# Editing a minibinder against a Pseudomonas carboxymuconolactone decarboxylase family protein

Target sequence: MSDVLDGRSIRTAVMGERFVERAMSSANEFTLPLQEFINDHAWGSVWLREGIPLKLRSLVTVAVLTALKSPKELSGHVRGALNNGCTPEEIREVILHCAVYAGVPASAEGFRVANAVIEEATSEPVCS

Starting binder, 84 residues: SKYRDELEEYFSEIDLKLLLIWLNEGNPEGAFRYFYRTVREKSGEEPRIFSNFSNLTPEQREELEKDAEDLKEVAEEVLREMQQ

In silico complex, binder last:
């Protein structure tokens, strides 16, 4: 009754409209239930919780996906972290931390993925 | 306020609630990235990137925080008006 925001709205705000549109439009009868689960539960049941800020949720997600060696998912969530106000420096430190606890190969792949996203997102010059 | 016209024109009640999540978390970078992304998408302007918040000086940080407080106050006012 008091649930004014839904998971798809939060997902779109964090991950970007194009990301969510591609995920939903590319789904078919076989894959749609996963997209509905992601919207309703990952975003609607966990991300909506106020226990930690959205920014920290993105950093935790980046760490987990680095450790799992899930580069496609990591790419989207690095962009989501930037959308959430994380800095490239914060993302770097999280991925570096993973080298200690998940191993250098996972961290190295995480760096390659994150660097590509960050270079794309920050290609315009910083005013100086 | 300098944000009111854009908030009234481009932000639904849901969009304002989302914007206020970042503002209430003390995350002006997330809030302004969402604000300008929303305005740009709905006005048809060219994309902007996220580069302007890295390595802020203390003075730039203070200005950002002041702007964020202005944005928060107007977003709360516009949301209340939508919920009347």
């Amino acid at each position: 009754m008091s649930d004014v925001l839904d998971g798809r709205s939060i997902r779109t705000a964090v991950m970007g409209e194009r990301f969510v549109e591609r995920a939903m439009s590319s789904a078919n009868e076989f894959t749609l239930p996963l997209q509905e689960f992601i919207n309703d539960h990952a975003w609607g049941s966990v991300w909506l919780r106020e226990g930690i800020p959205l920014k920290l949720r993105s950093l935790v997600t980046v760490a987990v996906l680095t450790a799992l060696k899930s580069p496609k998912e990591l790419s989207g969530h690095v962009r989501g972290a930037l959308n959430n106000g994380c800095t490239p420096e914060e993302i770097r430190e999280v991925i570096l931390h993973c080298a200690v606890y998940a191993g250098v190969p996972a961290s190295a792949e995480g760096f390659r993925v994150a660097n590509a996203v960050i270079e794309e997102a920050t290609s315009e010059p910083v005013c100086s | 306020s300098k944000y009111r016209d854009e908030l009234e024109e481009y932000f639904s009640e849901i969009d304002l609630k989302l914007l206020l999540i970042w503002l209430n978390e003390g995350n002006p970078e997330g809030a302004f990235r969402y604000f300008y992304r929303t305005v740009r998408e709905k006005s048809g302007e060219e994309p902007r990137i996220f580069s302007n918040f890295s390595n802020l000086t203390p003075e730039q940080r203070e200005e950002l925080e002041k702007d964020a407080e202005d944005l928060k106050e107007v977003a709360e006012e516009v949301l209340r008006e939508m919920q009347q």

The site on this target combines its N-terminal stretch (including L5, S9 and A13), a patch at P53 and L54, the segment from R79 to E89, and the C-terminal tail. The binder met it mainly through helices 2 and 3 and nearby loops. All structures and binding changes here were computed, not measured. Edits always refer to the binder.

## Trial 1: R33N

Binder R33, in helix 3, packed on target L82 and hydrogen-bonded to the backbone of L82 and C86. When R33N was introduced, the predicted complex was tighter. Asparagine kept only the L82 backbone bond, which a short amide may make with less loss of flexibility. This variant became the running best.

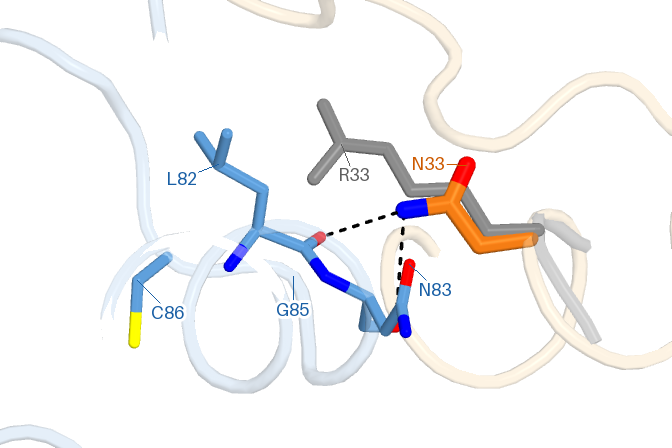
R33N beside target L82, N83, G85 and C86, with the old side chain gray, the new one orange and target residues blue. These views use one predicted model apiece and draw its polar contacts as dashes; some don't hold up in repeat predictions, and the text doesn't count them.

## Trial 2: E25K/F50V

Binder E25, in helix 2, lay against target P53 and bonded to the L54 backbone; loop residue F50 had no lasting contact. Relative to the running best, E25K/F50V made a far poorer predicted binder, with no reliable placement. Lysine cannot accept a hydrogen bond as glutamate can, though F50V may also have contributed.

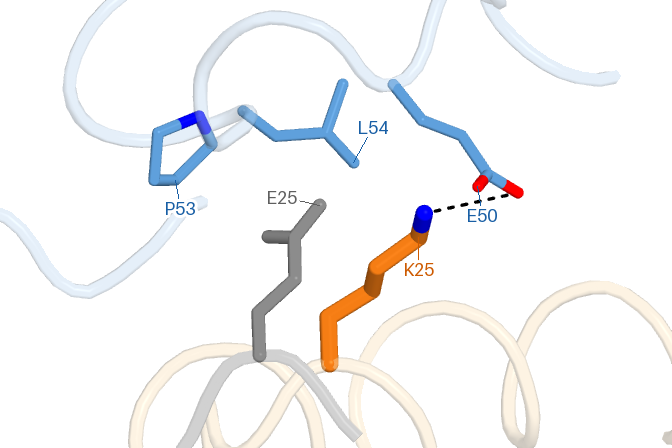
E25K near target E50, P53 and L54.

## Trial 3: R37S/E41Q

In helix 3, R37 bonded to the backbone of target T12 and A13, while E41 sat against the like-charged target E17. With R37S/E41Q, predicted binding suffered. Q41 gained a hydrogen bond to target E17, but S37 lost steady contact. That loss may have outweighed the gain, although neither edit was tested alone.

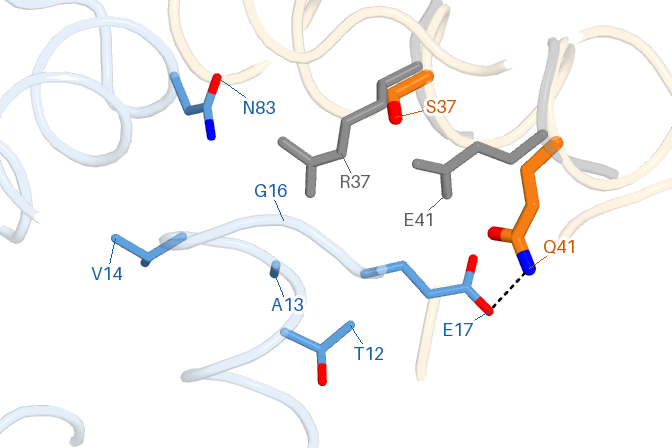
R37S/E41Q near target T12, A13 and E17.

## Trial 4: E25Q/S43K/F53E/M82V

Of these binder residues, only E25 steadily touched the target, at P53 and L54. The modelled interface after the edits was plausibly more stable. Q25 preserved those contacts without a charge, E53 grazed target T87, and K43 and V82 stayed clear. Binder N52 also engaged target L82, G85 and C86. No single edit could be credited, and all four were carried forward.

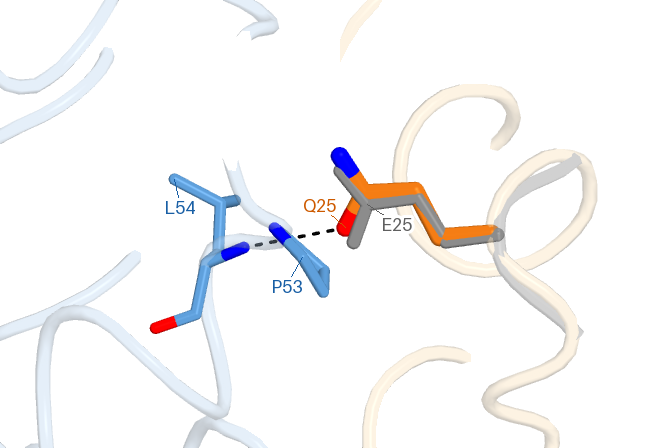
E25Q beside target P53 and L54.

## Trial 5: W22Q/Y34F/E46W/E53T

Binder W22, in helix 2, packed on target A13 and L54 and bonded to N84. Y34 touched target A13, E46 formed a salt bridge with target R18, and E53 brushed target T87. With these edits, binding was expected to weaken greatly. Q22 kept the hydrogen bond but lost the packing, and W46 replaced the salt bridge with simple packing. Either loss could have mattered; F34 and T53 kept their predecessors' contacts.

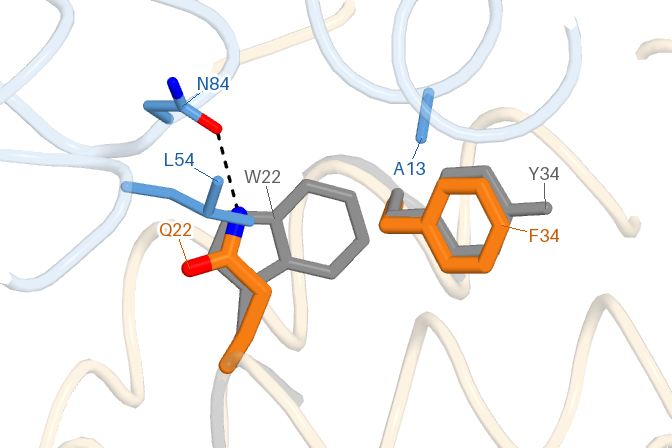
W22Q/Y34F near target A13, L54 and N84.

## Trial 6: W22Y

Binder W22 spanned target A13, L54 and N84. Binding was evaluated for W22Y, which neither helped nor hurt the prediction appreciably. Tyrosine packed on target L54 and N84 and still bonded to N84, suggesting that either polar aromatic could serve. The running best kept tryptophan.

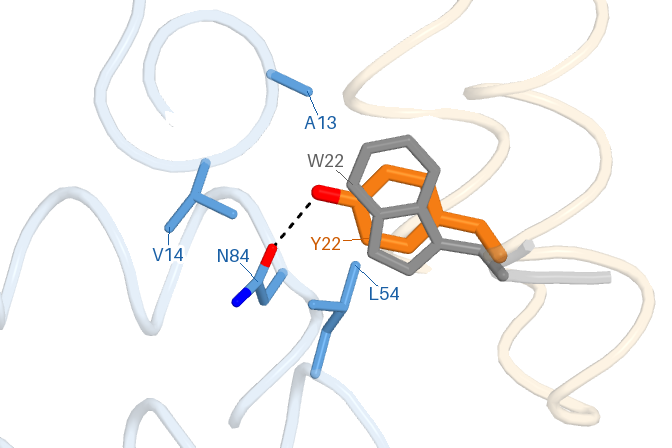
W22Y among target A13, V14, L54 and N84.

## Trial 7: N33Y

Binder N33 bonded to the backbone of target L82. When N33Y was introduced, the modelled complex was weaker. Tyrosine instead packed on and bonded to target N83, while binder P47 and I49 lost contacts with target R18 and L82. A compact side chain reaching the backbone apparently suited this position better than a ring.

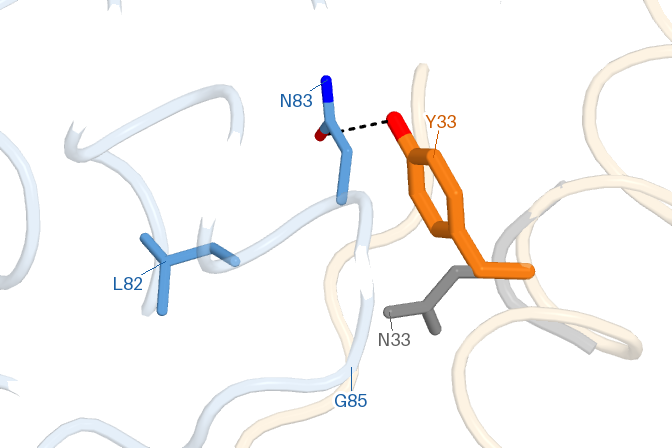
N33Y near target L82, N83 and G85.

## Trial 8: K17E/L18I/W22Y

In helix 2, K17 touched target L5 and bonded to the D3 backbone, L18 packed on target L5, S9, I10 and A13, and W22 bridged target A13, L54 and N84. Relative to the running best, these edits made a better predicted binder. Binder E17 only grazed target L5, I18 lost target I10, Y22 behaved as before, and R37 gained packing on target N83. These contacts did not clearly explain the improvement. All three edits were kept.

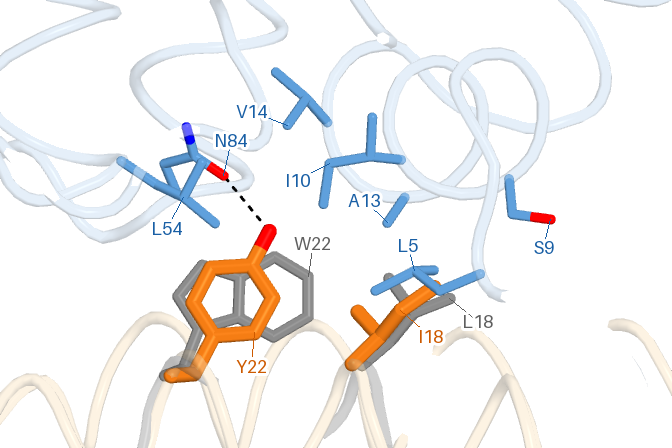
L18I/W22Y near target L5, S9, A13, L54 and N84.

## Trial 9: I14S/I21F/E29Y/R37Q

Binder I14 packed on target D3, V4 and L5, and I21 on target L54. E29 skimmed target G85, and R37 held target A13 and N83. With these edits, predicted binding suffered badly and the binder shifted. F21 reached target I10 and E50 as well, Y29 packed on target G85, and Q37 bonded to target N83, but S14 kept only glancing contact. Added bulk and lost hydrophobic packing may together have unseated the binder.

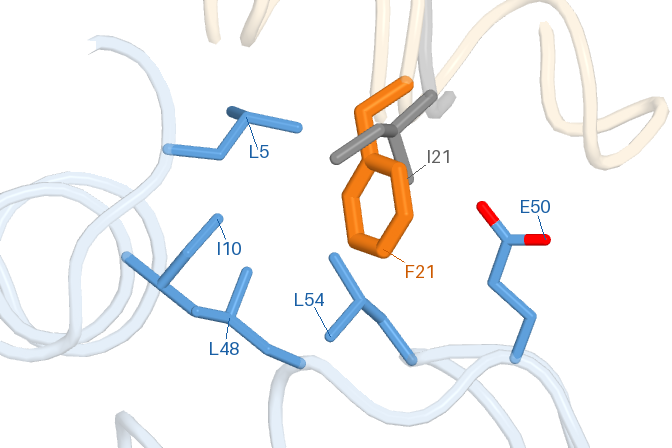
I21F near target I10, E50 and L54.

## Trial 10: E29A/R37N/L56M

Binder E29 brushed target G85, R37 engaged target A13 and N83, and L56 had no steady contact. The modelled interface after the edits was plausibly as stable as before. A29 still brushed target G85, while N37 and M56 made no lasting contact. Arginine 37 therefore seemed dispensable in this combination. The running best stood.

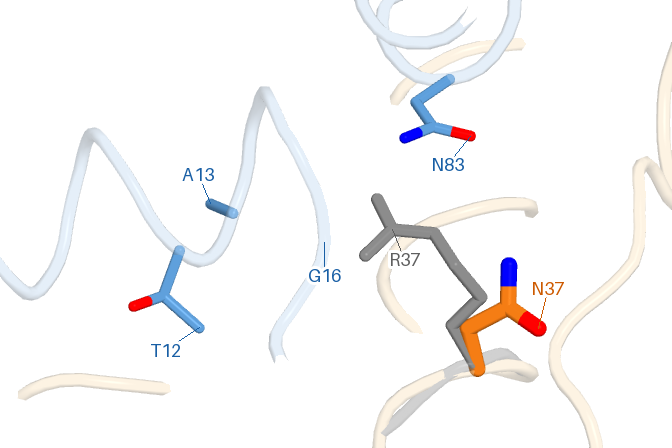
R37N near target T12, A13 and N83.

## Trial 11: Y22W/G30F/R48G/F50N

Binder Y22 held target L54 and N84, G30 lay close to target N83 through G85, R48 skimmed the target's tail, and F50 had no steady contact. With these edits, binding was expected to weaken sharply, and no dependable pose emerged. Tryptophan had worked at position 22 earlier, so crowding by F30 or disruption of the loop seemed likelier causes.

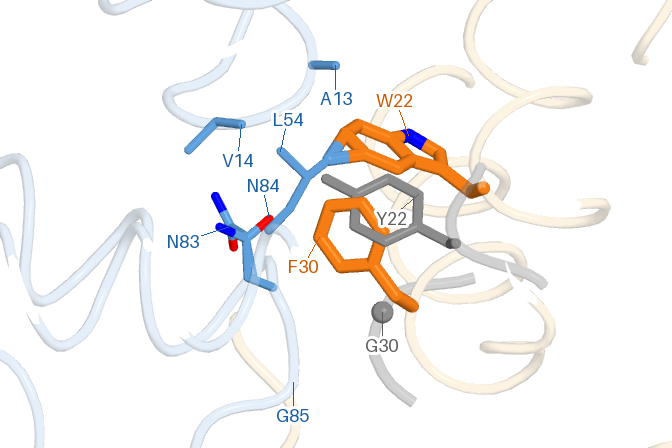
Y22W/G30F near target L54, N83, N84 and G85.

## Trial 12: Y22L/R37L

Binder Y22 bonded to target N84, and R37 to the target A13 backbone. Binding was evaluated for Y22L/R37L, which hurt the prediction severely and left the placement uncertain. Leucine's side chain can make neither bond. Since trial 10 tolerated losing arginine, position 22 was the stronger suspect, though L37 could not be cleared.

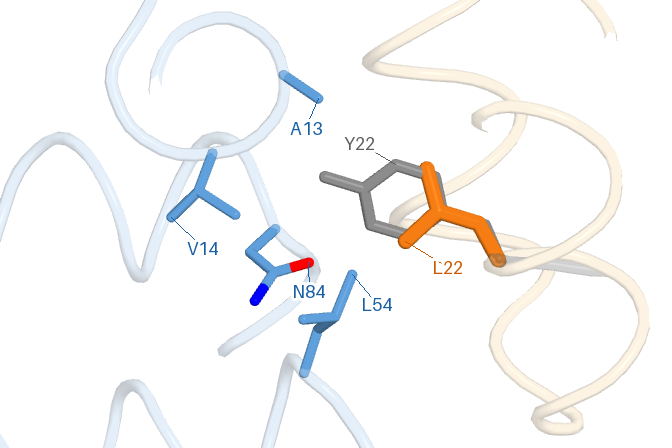
Y22L near target A13, L54 and N84.

## Trial 13: I21V/S51A

Binder I21 packed on target L54, and loop residue S51 barely reached target T122. When I21V/S51A was introduced, the predicted complex was tighter. V21 touched target M1 as well as L54, while A51 packed on target P88 and formed a backbone-to-backbone bond with T122. Binder E17 gained a bond to target S2, although N52 lost its contacts. Slightly smaller side chains may have let both target termini settle closer. The pair was carried forward.

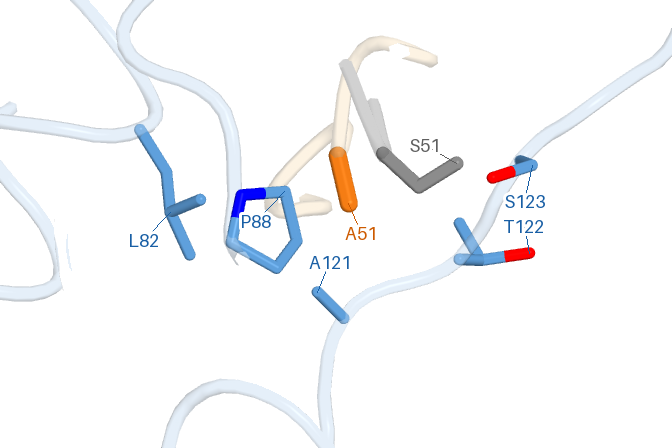
S51A near target P88 and T122.

## Trial 14: Y22F

Binder Y22 packed on target L54 and N84 and bonded to N84. Relative to the running best, Y22F made a poorer predicted binder. Phenylalanine preserved the packing but lost the bond, and binder R37 also let go of target N83. Because only a hydroxyl was removed, this was the clearest evidence that the N84 bond contributed.

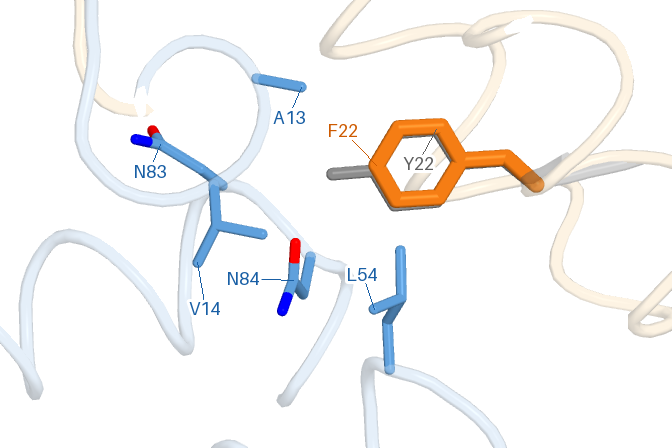
Y22F beside target L54 and N84.

## Trial 15: G30Q/N33T/Y34V/R40Q

Along helix 3, G30 skimmed target N83 through G85, N33 bonded to the target L82 backbone, Y34 packed on target A13, and R40 made no steady contact. With these edits, predicted binding suffered heavily, and the binder could not be placed with confidence. Q30 may have crowded the target, while β-branched threonine and valine tend to destabilize helices.

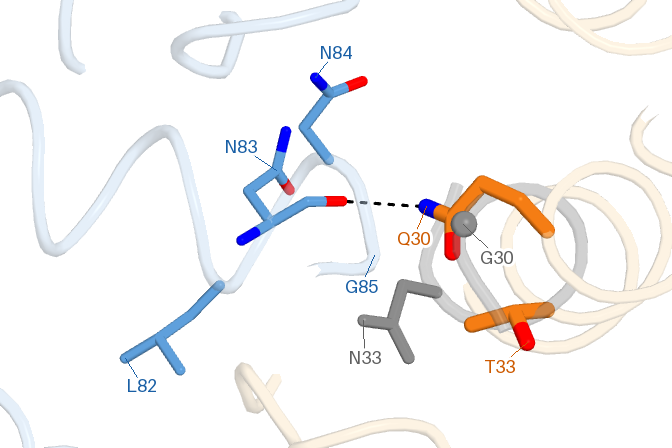
G30Q/N33T near target L82, N83, N84 and G85.

## Trial 16: E13Q/I18P/G30D/N33T

Binder E13 grazed target V4, and I18 packed on target L5, S9 and A13. G30 and N33 faced target L82 through G85. The modelled interface after these edits was plausibly far less stable, with no trustworthy pose. Proline could have broken helix 2, and D30 could have crowded the target, but their effects were not separated.

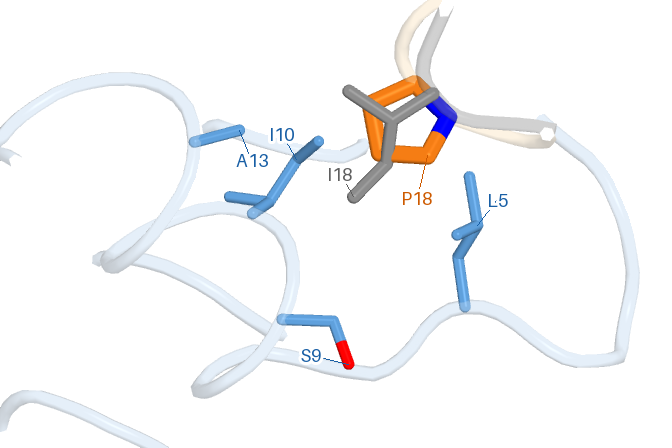
I18P near target L5, S9, I10 and A13, with the variant laid onto the earlier design's pose.

## What this target wants from a binder

The best design came from trial 13 and carried K17E/L18I/I21V/W22Y/E25Q/N33-containing helices, from R33N, together with S43K/S51A/F53E/M82V. Its interface was confidently modelled, and its predicted binding was far better than the start's.

Final sequence: SKYRDELEEYFSEIDLEILLVYLNQGNPEGAFNYFYRTVREKKGEEPRIFANESNLTPEQREELEKDAEDLKEVAEEVLREVQQ

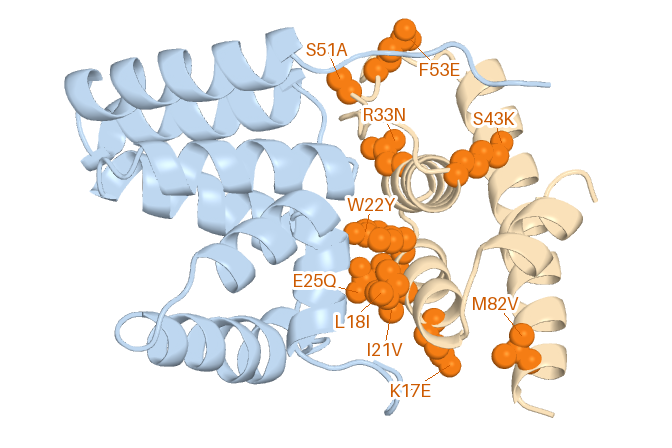
The final complex, with the target pale blue, the binder pale orange and side chains that differ from the start as orange spheres.

The predictions favored an aromatic hydrogen-bond donor at binder position 22, against target L54 and N84, and a compact amide at position 33, bonding to the target L82 backbone. Single edits supported both choices.

Evidence from combined edits favored modest hydrophobic side chains at binder positions 18 and 21, over target L5, A13 and L54, and glutamine at 25 for the target L54 backbone. Alanine at 51 suited a loop that followed the target's tail, with I49 packing on target R79, L82 and A121. Binder R37 contacted target A13 and N83 but appeared replaceable in one setting.

The predictions argued against phenylalanine at binder position 22 and tyrosine at 33. Less directly, they argued against lysine at 25, proline in helix 2, and replacing G30, which lost a reliable pose in every combination tried.